A flat patch of β-sheet and loops gives a binder little to wrap around. On this face of translation initiation factor 5A, exposed leucine, methionine and tyrosine side chains lie among serines, threonines and glutamines, so a partner has to cover the greasy parts without stranding polar groups away from water. Every structure and binding effect described here was computed, not measured.

Target sequence: MTGPMPIKDLKPGSYVMVDNEPCKVLSITKSKPGKHGSAKAKVETMGLFDNKKRMIMKPASATVVVPLIEKKKAQVLSTSGDIAQLMDMEDYSTFEAKVPGEMKSSVQPGNEISYWKIGDRILLRE

Starting minibinder: EEERRRRWRRIRLIVIEEIDEDGKRAFILIIIIFRRGDGKIRIRIYRNYYDIDENGEWNLVRQEVEEFEMDEEEFNQ

Backbone model:
Amino acid sequence: MTGPMPIKDLKPGSYVMVDNEPCKVLSITKSKPGKHGSAKAKVETMGLFDNKKRMIMKPASATVVVPLIEKKKAQVLSTSGDIAQLMDMEDYSTFEAKVPGEMKSSVQPGNEISYWKIGDRILLRE
Amino acid sequence: EEERRRRWRRIRLIVIEEIDEDGKRAFILIIIIFRRGDGKIRIRIYRNYYDIDENGEWNLVRQEVEEFEMDEEEFNQ
């Protein structure tokens, strides 16, 4: 599922790799500088892991790389501080992940939560 | 087919929470029952022991994990 994608097919909410970081598209602006300039696409993004804004400025004919995002479910096995021990619900492997503060109430032993696997990185969701 | 027969599936989850009378220690028991397509049963038990600090935060101090398997016929007895 990863591979080149035309920049024109991106929409707000799409995901794109920027400098080897998975990012969420916030906005897309297309412009043609000057009468004789080629069309440009300006893509504003937000890093999924670091929450840093990144900009893409490329010709409208260019391609971008779309990250492979595996959307998965996990059983919470234990928590201690801001770390949770989780069991993936497909292969039942165990792993640890940092719990975002806003998710502490939902990440409790016995609960099932969503997470995204992007390469070897884990992002807890919902 | 062959792959499906070897695939485990969680079929039951039991969660029991117990807080000591003084409110300073807690225990969470998690029992997970898996079934494989060929009828094997796997039971995994997590025993989580917590200290509860003065801010009300639960701190895991010990975890015990057990796992055993049986045939479905034995499990149903």

The 77-residue binder initially met the target through four strands. Its R10, on strand 1, lay against target M89 and Y92, formed a backbone hydrogen bond with Y92, and reached Q75 and E112. Strand 2 supplied hydrophobic side chains, while strands 3 and 4 added hydrogen bonds. All substitutions below are in the binder, and each variant was compared with the parent sequence, the best design up to that point.

## Round 1: W8L/R10H/N48Q/Y50Q

W8L/R10H/N48Q/Y50Q reduced predicted binding. The variant could not be placed reliably on the target. Histidine is probably too short to reproduce R10's hydrogen bond to target Q75 and salt bridge to E112, and lengthening N48 may have disturbed its bond to the target L77 backbone. Binder W8 and Y50 had made only glancing contacts. No single substitution can be blamed.

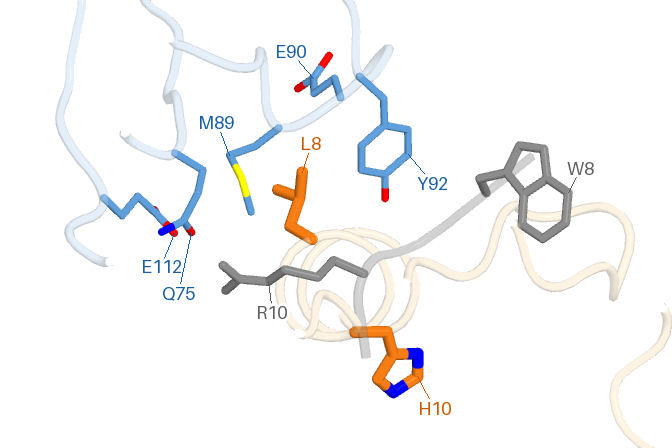
R10H and W8L near target Q75, M89, Y92 and E112, with old side chains gray, new ones orange and target residues blue. Only one of the repeated predictions is pictured each time, with dashes for its possible hydrogen bonds; the discussion ignores those that don't recur across predictions.

## Round 2: I30M

With I30M, the design ranked worse. On strand 2, I30 had rested against target L77, but the methionine variant had no dependable binding geometry. A branched side chain may fit this leucine better than a longer, more flexible one.

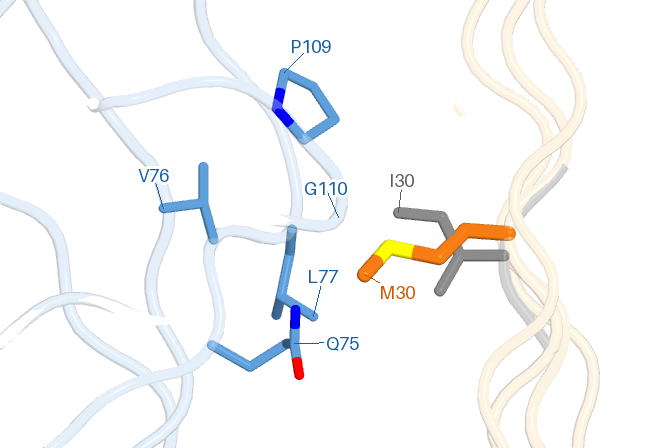
I30M beside target V76, L77 and P109.

## Round 3: R10I/L60T

Predicted affinity fell sharply with R10I/L60T, and the model settled on no clear placement. Isoleucine cannot make arginine's polar side-chain contacts, and it puts bulk close to the backbone. On strand 4, threonine replaced a leucine that had brushed target S78, T79 and S80. Either change could have been responsible.

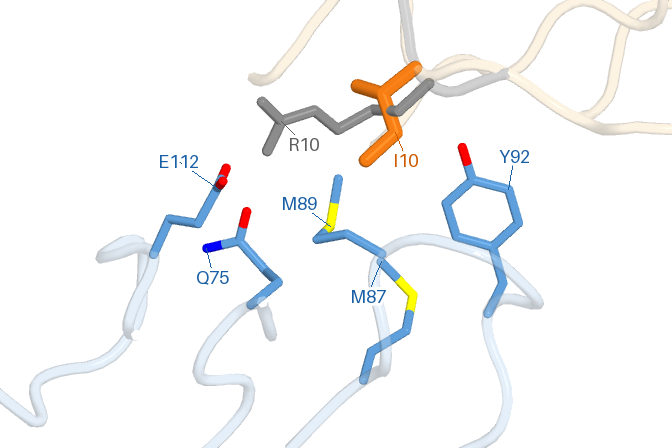
R10I, overlaid on the earlier design's pose, near target Q75, M89, Y92 and E112.

## Round 4: R10M/A26Q

R10M/A26Q improved predicted binding, and this variant became the parent sequence. M10 gave up the links to target Q75 and E112 but kept the contacts with M89 and Y92, including the backbone hydrogen bond. Methionine resembles arginine's long, unbranched stem, suggesting that the stem mattered more than the charge. Binder position 26 made no lasting contact before or after, though a contribution from it cannot be excluded.

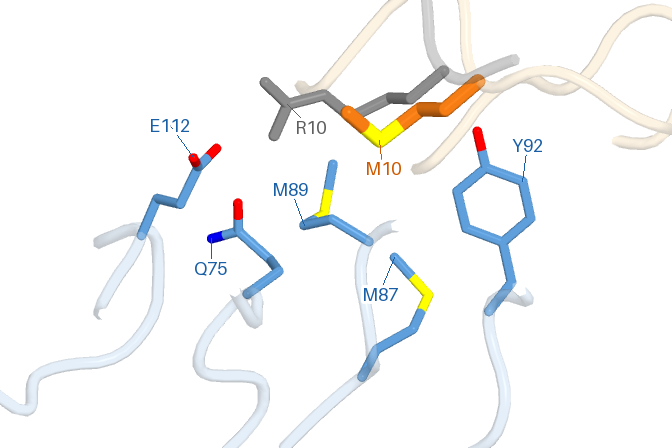
R10M among target Q75, M89, Y92 and E112.

## Round 5: Q63V

Q63V left predicted binding essentially unchanged and was not kept. On strand 4, a hydrogen bond to target Q85 gave way to a faint touch. The binder gained contacts with target Y92 and T94 while losing others at P109 and the backbones of L77 and T79, so gains and losses may have cancelled.

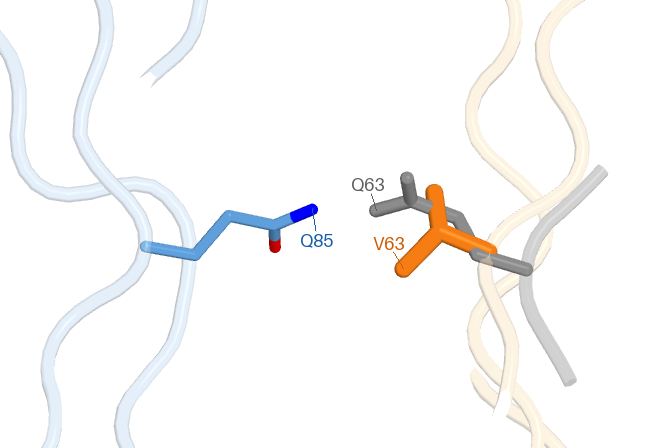
Q63V next to target Q85, with the old binder overlaid on the new pose.

## Round 6: E57L/L60G

The E57L/L60G variant ranked far worse, and its position on the target was uncertain. Leucine removed a negative charge from the vicinity of target K104. Glycine removed the side chain near target S78 through S80 and, being a poor strand former, may also have loosened strand 4.

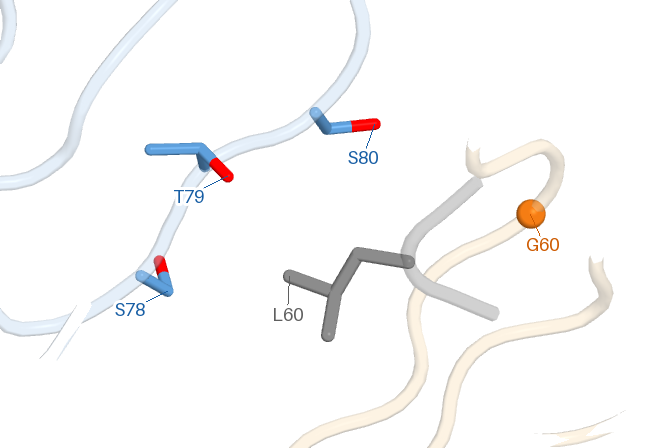
L60G, overlaid on the earlier design's pose, beside target S78, T79 and S80.

## Round 7: V15N/F34V/R44M/Y46H

Together, V15N/F34V/R44M/Y46H greatly reduced predicted binding. No trustworthy complex emerged. Binder F34 had covered target Y92, and Y46 had covered L77, whereas V15 and R44 only skimmed the surface. Shrinking both aromatic side chains plausibly uncovered hydrophobic area, although the four effects cannot be separated.

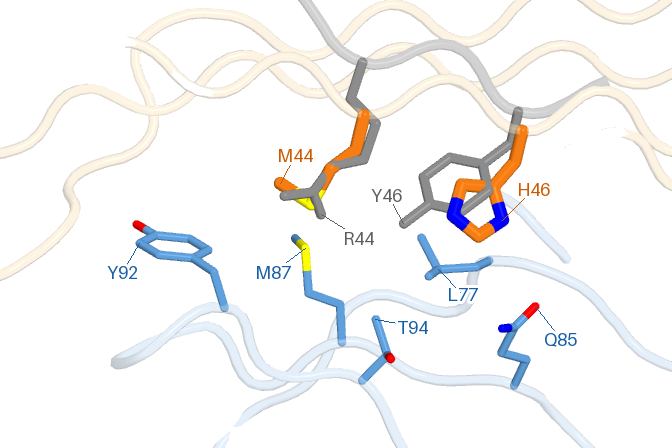
Y46H and R44M facing target L77, M87, Y92 and T94.

## Round 8: M10T

M10T caused a steep fall in predicted affinity. Where M10 had lain along target M89 and Y92, the threonine variant found no reliable fit. Like isoleucine in round 3, threonine is short and branches near the backbone. The simplest reading is that this position needs the reach that both arginine and methionine provide.

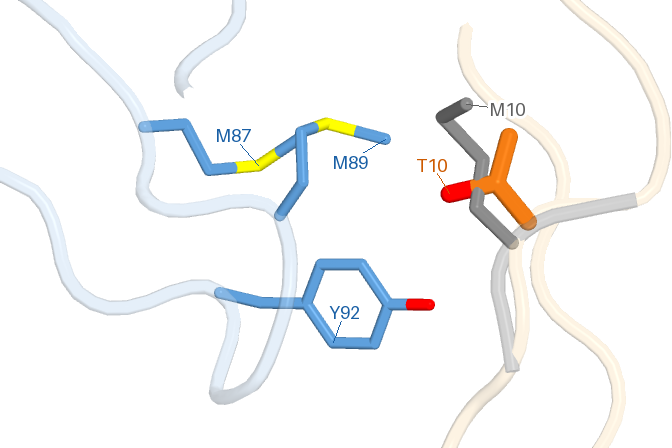
M10T, overlaid on the earlier design's pose, near target M87, M89 and Y92.

## Round 9: N59Q

Predicted affinity rose with N59Q, which was carried forward. Neither amide held a persistent target contact from this spot on strand 4. The visible gain was elsewhere, as binder V15 settled against target G110, so the effect may have been indirect.

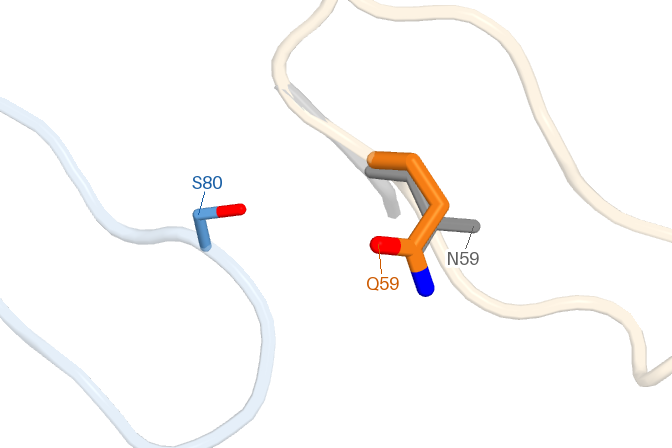
N59Q near target S80.

## Round 10: F34W

F34W ranked about level with the parent sequence, which was retained. The larger ring on strand 2 kept the contact with target Y92 and extended to M87. There was evidently room for tryptophan, but the extra coverage brought no clear advantage.

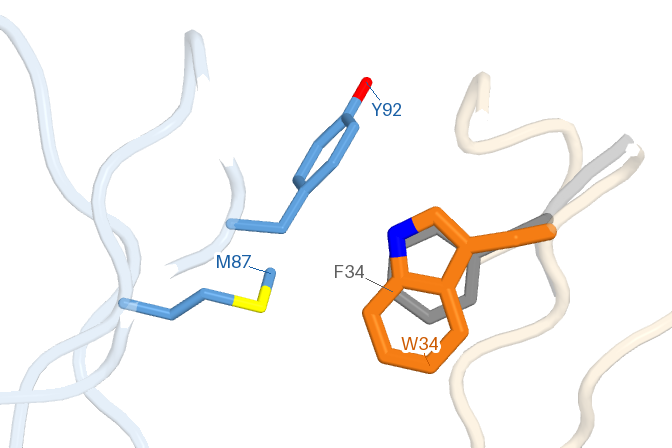
F34W against target M87 and Y92.

## Round 11: R6K/I28V/I30L/Y50E

R6K/I28V/I30L/Y50E ranked better and became the new parent sequence. V28 and L30 preserved the contacts with target P109 and L77, respectively; unlike the methionine in round 2, leucine is still branched. E50 lost tyrosine's hydrogen bond to the target T79 backbone and only grazed P109, while binder position 6 stayed off the interface.

Elsewhere, binder R25 gained a hydrogen bond to target Q108, F34 reached M87, and W58 bonded backbone to backbone with G81. The binder may have seated more snugly, but the credit belongs to the set as a whole.

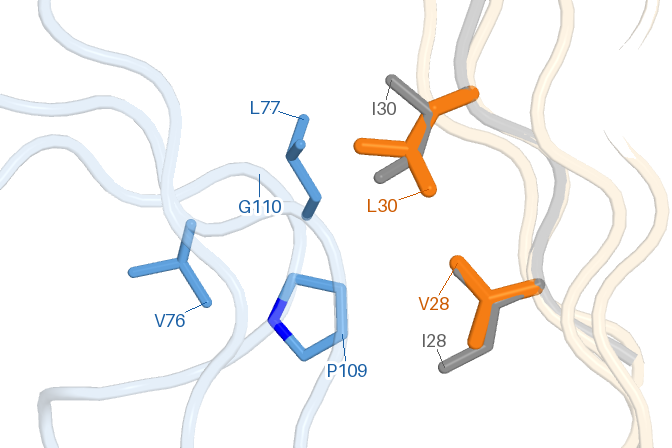
I30L and I28V facing target L77, P109 and G110.

## Round 12: E1N

E1N sharply reduced predicted binding. Neither residue at the binder's N-terminus engaged the target, yet binder L13 lost its contact with target Q75, and strand 4 lost backbone hydrogen bonds to S80 and G81. The contacts do not explain how the change spread so far.

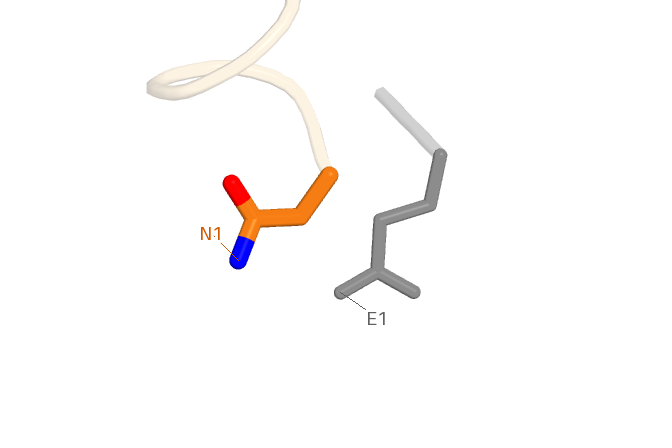
E1N, with the old binder overlaid on the new pose and no target residue close enough to draw.

## Round 13: E1N/F75Y

The pair E1N/F75Y also ranked worse than the parent sequence, though less severely than E1N alone. Binder position 75, in helix 2, had no sustained target contact as either residue. Tyrosine may have softened the loss, but the interface offered no reason why.

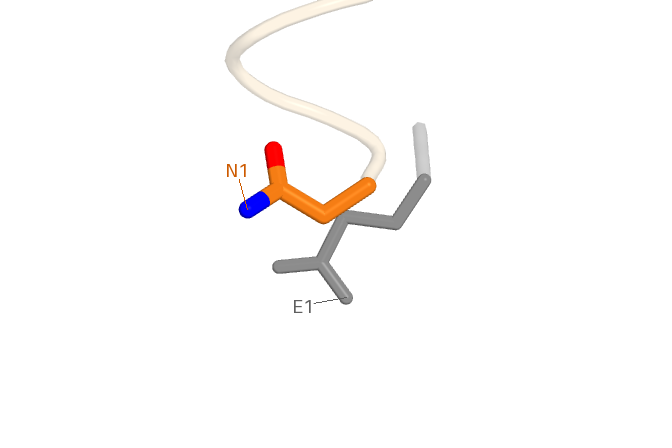
E1N, with no target residue close enough to draw.

## Round 14: D51E

Predicted binding held steady with D51E, and the parent sequence stayed. This strand 3 substitution conserved the charge and made no lasting contact. Binder L30 picked up target P109 while R25 let go of Q108, perhaps an even trade.

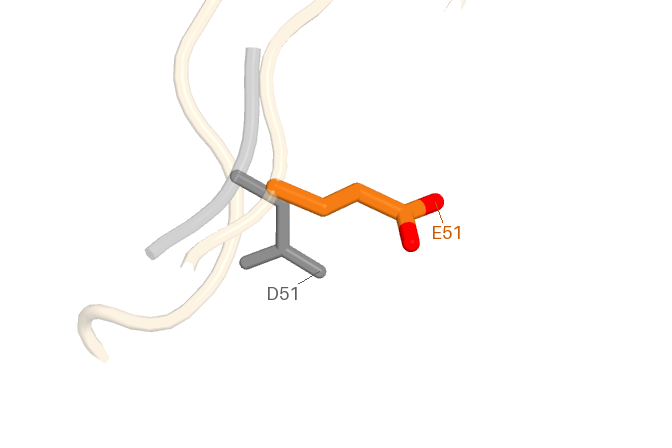
D51E, with no target residue within drawing range.

## Round 15: K40R

With K40R, predicted affinity dropped steeply. Neither lysine nor arginine engaged the target from this strand 3 position, but the binder lost contacts with target Q75, L77 and Q108. The bulkier charged group may have altered the binder's own structure, though the cause remained unclear.

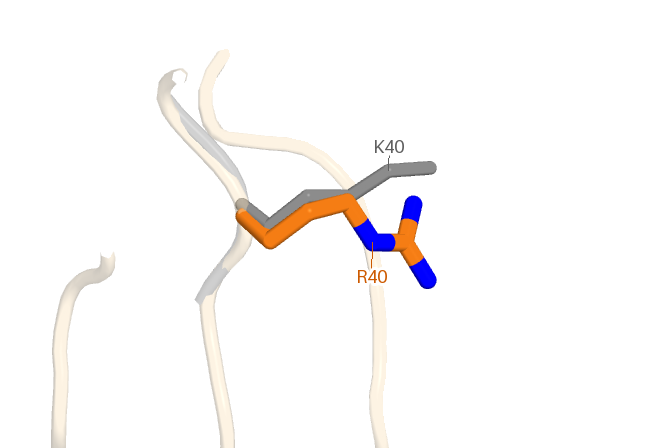
K40R, with the old binder overlaid on the new pose and no target residue nearby.

## Round 16: Q63R

Q63R ranked far worse. Arginine replaced the hydrogen bond to target Q85 with a packing contact and bonded to S78 instead, while binder E57 lost its salt bridge to target K104. Since valine had been tolerated here, arginine's length or charge is a likelier cause than the missing Q85 bond.

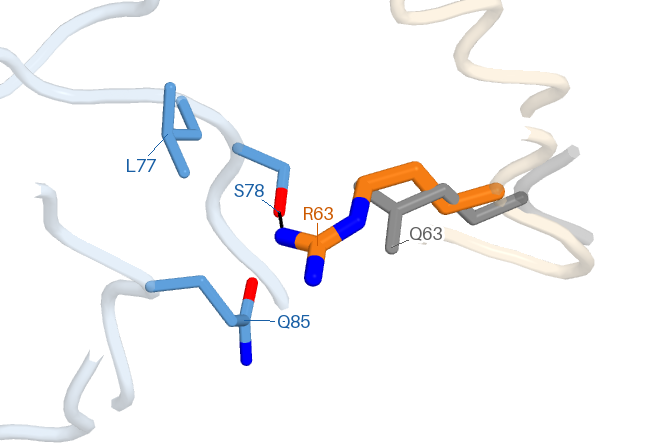
Q63R among target L77, S78 and Q85.

## What the predictions favor

The best design came from round 11 and carried R6K/R10M/A26Q/I28V/I30L/Y50E/N59Q. It ranked far better than the starting sequence, with a confidently predicted interface.

Final minibinder: EEERRKRWRMIRLIVIEEIDEDGKRQFVLLIIIFRRGDGKIRIRIYRNYEDIDENGEWQLVRQEVEEFEMDEEEFNQ

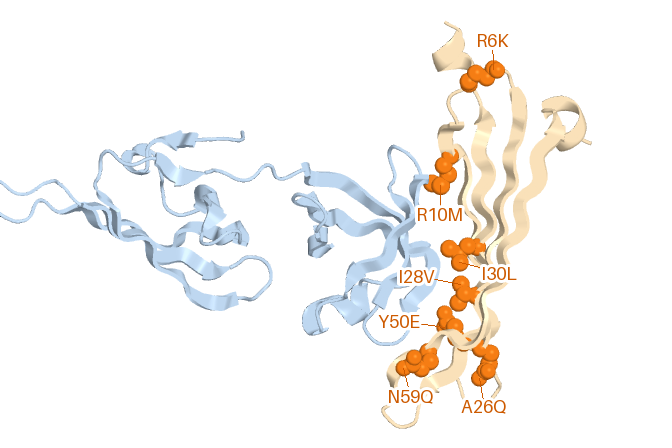
The final complex, with the target pale blue, the binder pale orange and side chains that differ from the start as orange spheres.

The predictions favor a hydrophobic center. Binder position 10 suits a long, unbranched side chain such as methionine against target M89 and Y92. Branched aliphatic residues at binder positions 28, 30 and 32 cover target P109, L77 and M87. Aromatics complete the patch, with F34 (or tryptophan) over target M87 and Y92, and Y46 over L77.

Polar contacts line the rim. Binder R25, N48 and Q63 bond to target Q108, the L77 backbone and Q85, respectively. Along strand 4, binder E57 pairs with target K104, W58 bonds to G81, and Q59 and L60 bond to S80.

The models argue against threonine at binder position 10, methionine at 30 and arginine at 63. Combined substitutions also counsel caution about shrinking the aromatics or L60. Even away from the interface, E1 and K40 are best left alone, since modest changes there greatly reduced predicted binding.